# Shaping a minibinder against a bacterial reverse transcriptase domain

The starting design is a helical minibinder of 87 residues, set against a face rich in arginine and lysine on a bacterial reverse transcriptase domain-containing protein. All structures and binding changes described here are computational predictions, with none measured by experiment.

Target sequence: MQEVGVPQGSPLSPLYSNIYLNVIDQVWHKRGYPEKLGATLHRYCDDAILVCKKSAEPVLEAFAFLAERIGLTLNREKTRITKLSDGFDFIGFNFVKRKSPKSGKKVIYTFPAKHAQKAIRNSLKFLTSRRAPVSPKEYVELVKPVVMGWVNYFRHANASDAFRGLQRFINIRFRRYLIRRSRGRGFGWKKFPNGKLYAMGIVYIGSGMIEYPTKLAHD

Starting binder sequence: MDEELLEKYRKEGEKILKAYDDLKAKGFADEEASDEFEKAYSDFFDKVYEDFGLEDDDLEDAIDDGDDPDEALMELIRKVLDGEFAQ

Computed backbone of the complex, before any changes:
């Protein structure tokens, strides 16, 4: 459970994030709870999920008991028992089992979570509005690493709609910035169509197809 | 606001909404249709700034608050066609 793995021929394994050791992970395993309860603990920082083959209630009770014994208390407002068909958020992803429109079979989708999509938009808004960059070059240099980091994090997800939406948001806000600098009004498409924005250096996400780990973001 | 002008914007707005639905149904794979759609709504909003009193913040607030910027823009078109900005 120390890294996210993607089996060949499937989009993503939703349950295999990098998890660093702590006491409760070790005790859960040492007590044999994966075997006894049919449940696997996955933890990343302060977030955790328990994946259950059977009823989740006994598993939650066992986890709460272990947490209490080491001085931790479950946050009941953040603790939920969820069927995969209802979907759940974990580490910025929304995991949901739904019927594929193309195959008709039930598959697990991994979307960028709605709160993660809103968070990147808020971050970009903050970067570019309170102390507006003095030049378009400075603007695009501020935005690029934030967007590239977000896109890389979600690049193996079912993210094409999220990437399209993020690109739209970026282009509209940059276009508005350029129009305001020229003391203009309106949407500004005629003066600054998308191709011109890209020629000025605003980040282009595309379909979200980015090669596996390379040094592209370093240049 | 002239009723003939309002009806013109309704027709234009409804065409944009239909183009979005058609584009979405194709998974946004048609680049030419996507460019035409984006040009069309951009031209629409530029006209609306002048005729309907749409403010700069209305556009940005819509895309900031929505779950999907394209859906937020389409909802803003619907509000314009419903007369929410006609002054």
């Amino acid at each position: 459970m120390q890294e996210v793995g993607v089996p060949q021929g499937s989009p993503l394994s939703p349950l295999y994030s990098n998890i660093y050791l702590n006491v409760i992970d070790q005790v859960w395993h040492k007590r044999g709870y994966p075997e006894k309860l049919g449940a696997t603990l996955h933890r990343y920082c302060d977030d955790a999920i328990l994946v259950c083959k059977k009823s989740a209630e006994p598993v939650l009770e066992a986890f709460a008991f272990l947490a209490e014994r080491i001085g931790l208390t479950l946050n009941r407002e953040k603790t939920r028992i969820t069927k995969l068909s209802d979907g759940f958020d974990f580490i910025g992803f929304n995991f949901v089992k739904r019927k594929s429109p193309k195959s008709g079979k039930k598959v697990i989708y991994t979307f960028p979570a709605k709160h993660a999509q809103k968070a990147i938009r808020n971050s970009l808004k903050f970067l570019t509005s309170r102390r507006a960059p003095v030049s378009p070059k400075e603007y695009v240099e501020l935005v690029k690493p934030v967007v590239m980091g977000w896109v890389n994090y979600f690049r193996h997800a079912n993210a094409s709609d999220a990437f399209r939406g993020l690109q739209r948001f970026i282009n509209i806000r940059f276009r508005r910035y350029l129009i305001r600098r020229s003391r203009g009004r309106g949407f500004g498409w005629k003066k600054f169509p998308n191709g011109k924005l890209y020629a000025m250096g605003i980040v282009y996400i595309g379909s979200g197809m980015i090669e596996y780990p390379t040094k592209l973001a370093h240049d | 606001m002239d009723e003939e002008l309002l009806e013109k914007y309704r027709k234009e707005g409804e065409k944009i909404l239909k183009a979005y639905d058609d584009l979405k149904a194709k998974g946004f794979a048609d680049e030419e249709a996507s460019d035409e759609f984006e040009k069309a709504y951009s031209d629409f909003f530029d006209k609306v700034y002048e005729d309907f009193g749409l403010e700069d913040d209305d556009l940005e607030d819509a895309i900031d608050d929505g779950d999907d910027p394209d859906e937020a823009l389409m909802e803003l078109i619907r509000k314009v066609l419903d007369g929410e900005f006609a002054q």

The binder's second helix lies along a target loop, with binder Y41, S42 and F45 against target F187, and binder E38 and K39 against target W189. From the third helix, binder L59 and I63 meet a patch formed by target F169, I172, R176 and F187. Around these contacts, acidic binder side chains pair with positive charges on the target.

## Step 1: E38→P

If the binder takes on E38→P, its engagement with the target will likely be impaired. The glutamate forms a salt bridge with target R168 and a hydrogen bond with target N194, while proline keeps only the shared contact with target W189. Losing those polar interactions probably matters, and proline may also strain the second helix. E38 stays.

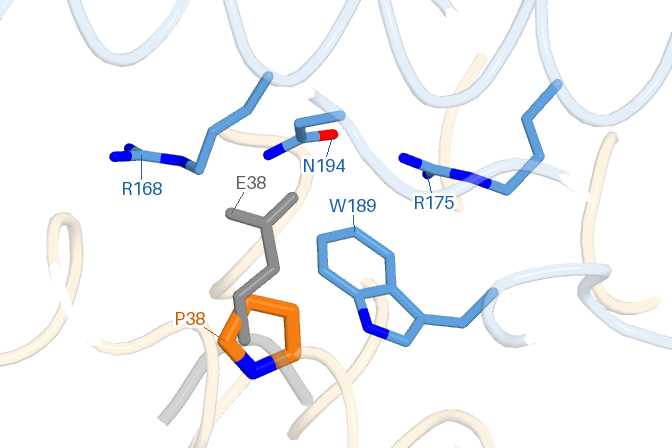
E38→P near target R168, W189 and N194, with the old side chain in gray, the new one in orange and target residues in blue. The close-ups each come from a single predicted structure, whose polar contacts are dashed; a bond that most other predictions lack is treated as absent in the text.

## Step 2: F28→I

With F28→I, the binder likely ranks alongside the starting design. This loop residue leaves target R164 and settles against target D161, hydrogen bonding through its backbone. Binder E31 and D35 also pick up target Y204 and N194. The rearrangement appears to be an even trade, and F28 is retained.

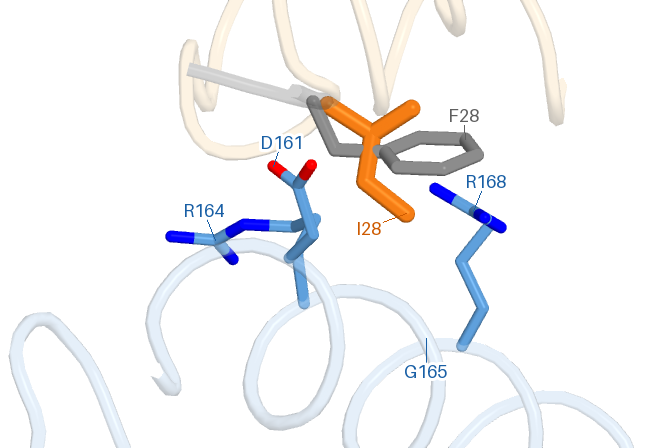
F28→I near target D161, R164 and R168, with the old binder overlaid on the new pose.

## Step 3: D68→I

Predicted affinity after D68→I is greatly reduced. The loop aspartate pairs with target R164, whereas isoleucine finds no lasting partner. Binder F28 also loses R164, and new contacts from binder A29 and E31 evidently do not compensate. A hydrophobic side chain seems poorly suited to this polar position, so D68 stays.

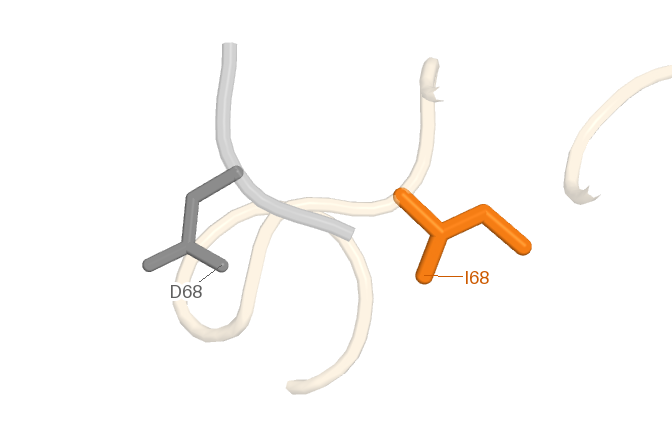
D68→I with the old binder overlaid on the new pose and no target residue near enough to appear.

## Step 4: Y49→F

The binder carrying Y49→F is predicted to hold the target more tightly. Both rings rest against target G186 from the second helix, and only the hydroxyl is removed. A fully nonpolar ring may sit more comfortably there, although the unchanged contact cannot establish this. Elsewhere, binder D35 gains a hydrogen bond to target N194, and binder E38 leans against target R168. This becomes the best design so far.

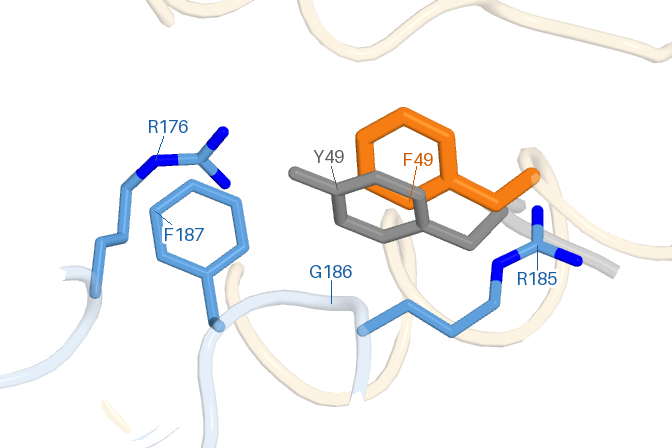
Y49→F beside target R185, G186 and F187.

## Step 5: F37→W

The replacement F37→W raises predicted affinity. Either ring only grazes target R168 from the second helix, so direct contact does not explain the gain. The larger ring may reposition its neighbors: binder F28 moves from target R164 to R168, the backbone of binder G27 bonds to R164, and binder I63 reaches target F187. Binder S34 and E38 give up their polar links to R168. W37 joins F49 in the best design so far.

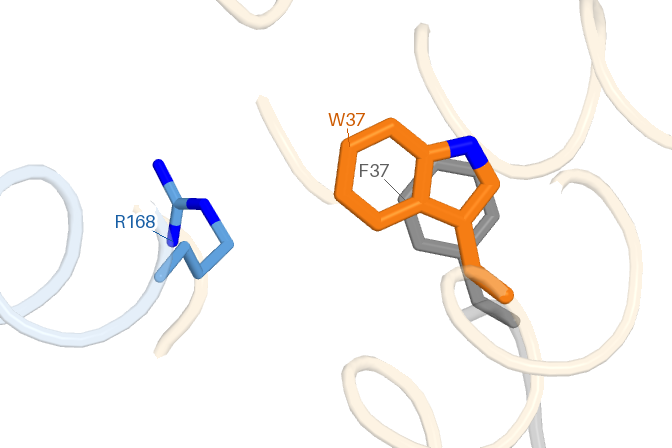
F37→W beside target R168.

## Step 6: D35→E

If the binder takes on D35→E, its engagement will likely be preserved. The aspartate in the second helix hydrogen bonds to target N194, while the longer glutamate lies against target W189. Binder E38 loses its bond to N194 too, suggesting that these bonds can be traded at little cost. D35 is retained.

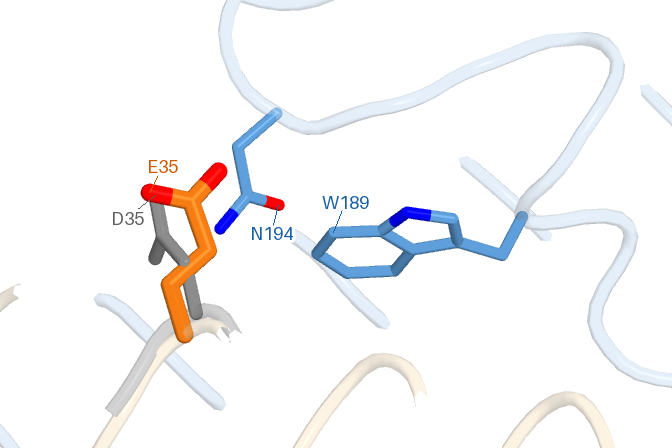
D35→E near target W189 and N194.

## Step 7: L59→E

With L59→E, the binder likely ranks far below the best design so far. Glutamate keeps leucine's contacts with target R176 and F187 and adds a salt bridge to R176, but binder I63 loses F187. Placing a charge against an aromatic ring probably costs more in lost hydration than the salt bridge repays. L59 stays.

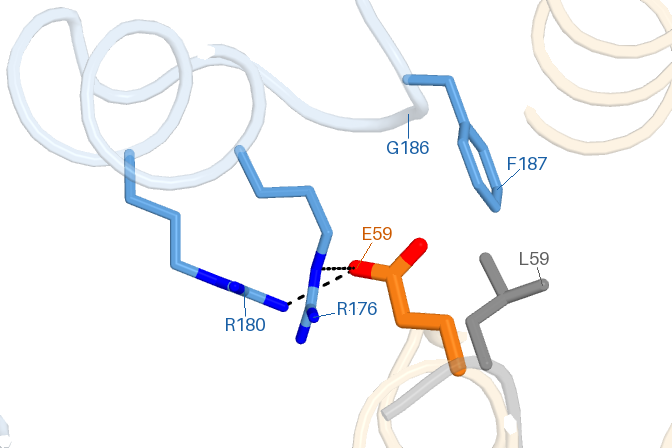
L59→E near target R176 and F187.

## Step 8: E60→D

Predicted affinity after E60→D is essentially unchanged. The shorter acid still forms salt bridges from the third helix to target R176 and R180, and it also touches target R130. These long, flexible arginines can presumably adjust to either length. E60 is retained.

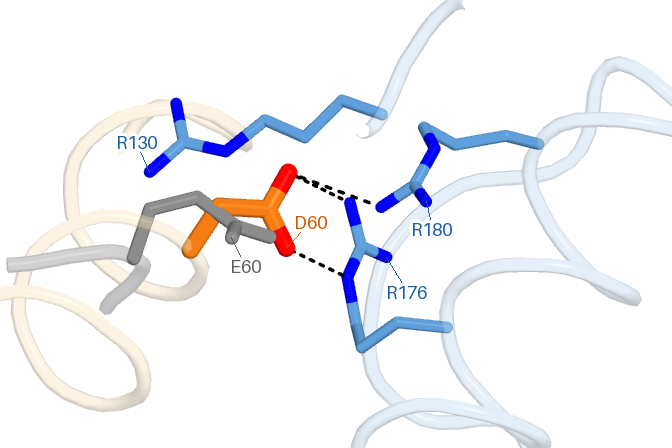
E60→D among target R130, R176 and R180.

## Step 9: F28→V

The binder carrying F28→V is predicted to hold the target more loosely. Phenylalanine now lies against target R168, where a ring can engage the flat, charged end of arginine. Valine merely brushes target P101, and hydrogen bonds from binder G27, E31 and D35 disappear as others form. It may be too small to anchor this loop, and F28 stays.

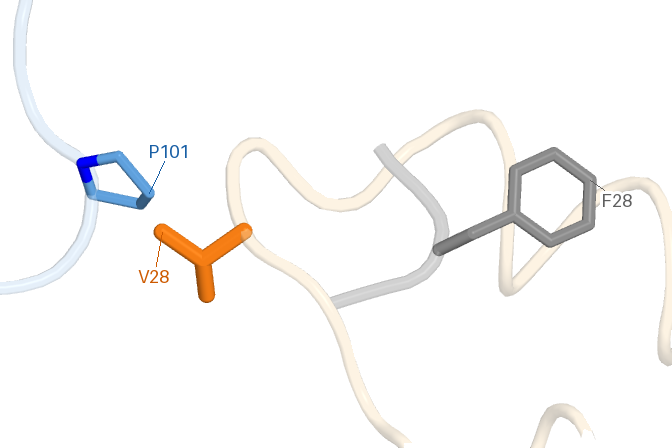
F28→V near target P101, with the old binder overlaid on the new pose.

## Step 10: L59→M

The replacement L59→M leaves predicted affinity about where it was. Methionine lets go of target R176 but stays against target F187. Taken with the glutamate result, this suggests that nonpolar character matters more here than exact shape. L59 is retained.

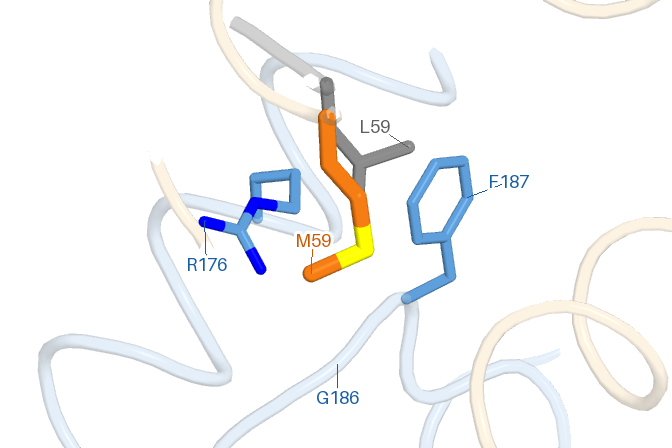
L59→M near target R176 and F187.

## Step 11: W37→D

If the binder takes on W37→D, its engagement will likely be severely impaired. Tryptophan's light touch on target R168 vanishes, and aspartate finds no stable partner despite its complementary charge. So small a lost contact hardly explains the drop. Since both phenylalanine and tryptophan serve here, an aromatic ring may support the binder's own structure. W37 stays.

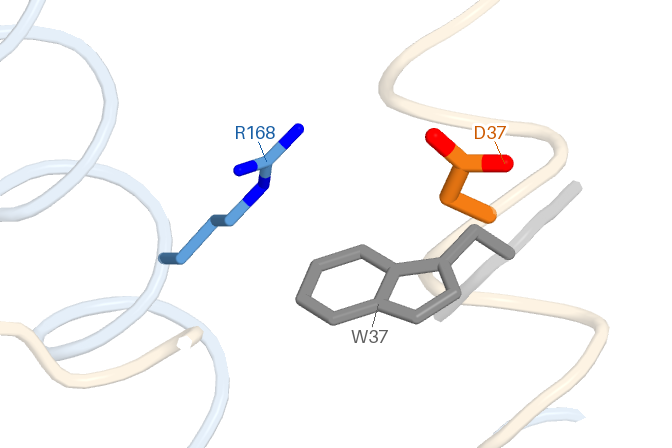
W37→D beside target R168.

## Step 12: K39→V

With K39→V, the binder likely ranks alongside the best design so far. Both side chains touch target W189, which suggests that lysine contributes through its hydrocarbon portion and that its charge is dispensable. Binder D46 gains contact with W189 while hydrogen bonds elsewhere lapse. K39 is retained.

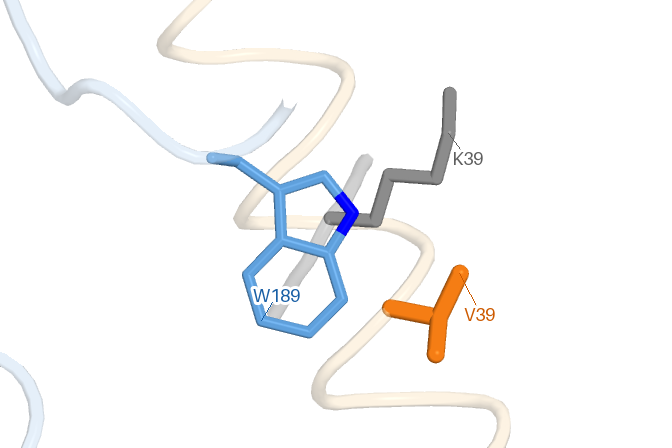
K39→V against target W189.

## Step 13: D67→Y

Predicted affinity after D67→Y is sharply reduced. This loop position keeps its backbone hydrogen bond to target R121, but tyrosine cannot reproduce the salt bridge to target K118. That lost charge pair is a plausible cause, although contacts also shift around binder G27, F28 and E31. D67 stays.

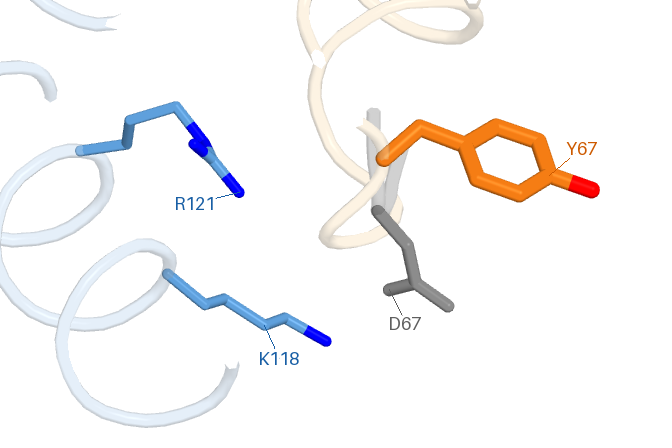
D67→Y near target K118 and R121.

## Step 14: D65→N

The binder carrying D65→N is predicted to hold the target about as well as the best design so far. At the end of the third helix, a salt bridge to target K125 becomes a hydrogen bond. A neutral polar partner seems sufficient for this lysine. D65 is retained.

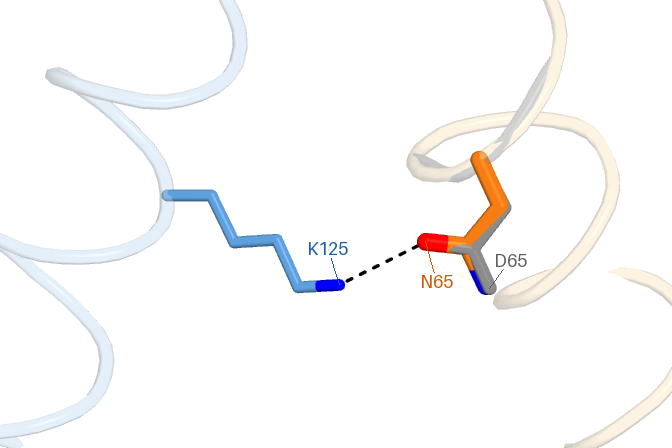
D65→N beside target K125.

## Step 15: E38→R

The replacement E38→R lowers predicted affinity greatly. Arginine still touches target W189, but it loses the hydrogen bond to target N194 and brings a positive charge close to target R168. Binder D46 also loses its bond to the backbone of target F187. Repulsion probably adds to the cost of removing the acid, a loss shared with proline. E38 stays.

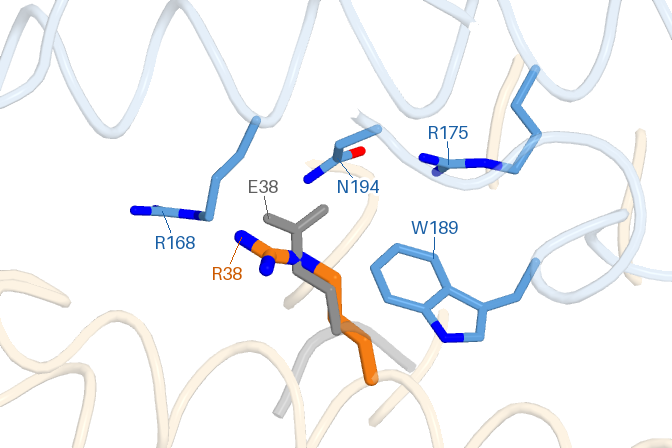
E38→R near target R168, W189 and N194.

## Step 16: F28→N

If the binder takes on F28→N, its engagement will likely be impaired. The contact with target R168 gives way to one with target D161 and to backbone hydrogen bonds with D161 and target R164. Binder I63 also loses target F187. Valine and asparagine both fall short, while isoleucine was tolerated in the starting design, so nonpolar bulk may be what helps. F28 stays.

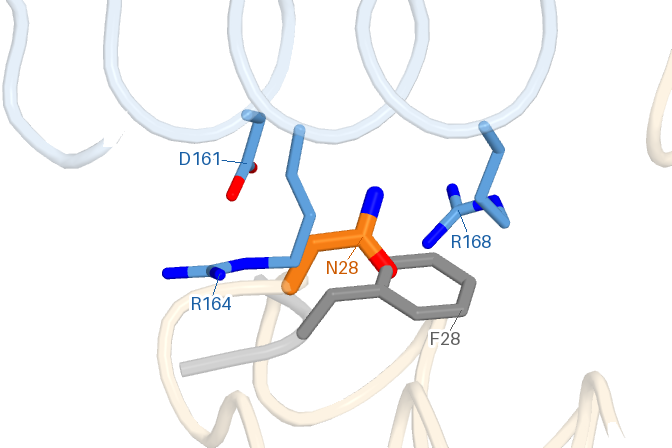
F28→N near target D161, R164 and R168.

## Step 17: E60→W

With E60→W, the binder likely ranks level with the best design so far. The salt bridges to target R176 and R180 disappear, and the ring lies against target I172 and R176. Binder I63 loses target I172 and F187. The new nonpolar contact apparently offsets these losses, so an acid is not essential here. E60 is retained.

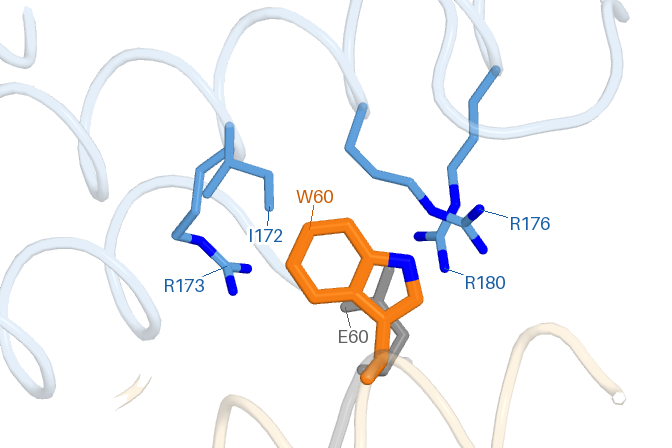
E60→W near target I172, R176 and R180.

## Step 18: S34→D

Predicted affinity after S34→D is much reduced. Serine in the second helix only skims target R168, whereas aspartate forms a salt bridge with it, as does binder E38. However, binder F28 moves from R168 to target R164, and binder G27 and E31 lose their hydrogen bonds. The added charge may draw R168 out of a more favorable arrangement. S34 stays.

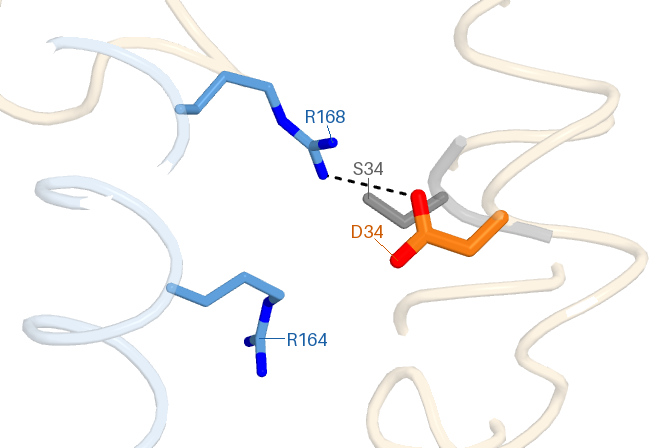
S34→D near target R164 and R168.

## The resulting design

The best design overall carries Y49→F + F37→W. It is predicted to bind far better than the start, and its interface is modelled with confidence.

Final binder sequence: MDEELLEKYRKEGEKILKAYDDLKAKGFADEEASDEWEKAYSDFFDKVFEDFGLEDDDLEDAIDDGDDPDEALMELIRKVLDGEFAQ

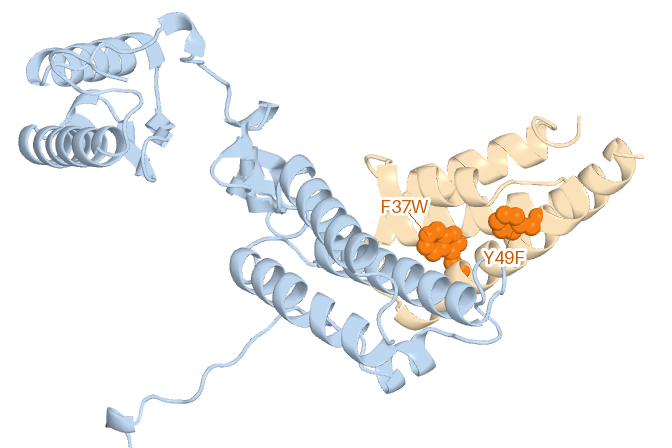
The final complex, with the target in pale blue, the binder in pale orange and the replaced side chains as orange spheres.

## What this target wants from a binder

The predictions favor a largely nonpolar center around target G186, F187 and I172, supplied by binder Y41, F45, F49, L59 and I63. Phenylalanine is preferred to tyrosine at binder position 49, and leucine or methionine suits 59. Near target R168, they favor a bulky nonpolar side chain at binder position 28 and an aromatic one, preferably tryptophan, at 37.

Around that center, the predictions favor keeping binder E38 beside target R168, W189 and N194, and binder D67 opposite target K118. Binder D68 also appears worth keeping, although its salt bridge is seen in the starting pose and not the final one. Binder positions 35, 39, 60 and 65 tolerate the alternatives tried.

The changes to avoid are proline or arginine at binder position 38, small side chains at 28, hydrophobic replacements for the loop aspartates, and acids at 34, 37 or 59. Even on this positively charged surface, an extra salt bridge can come with weaker predicted binding, so each acid has to suit its immediate surroundings.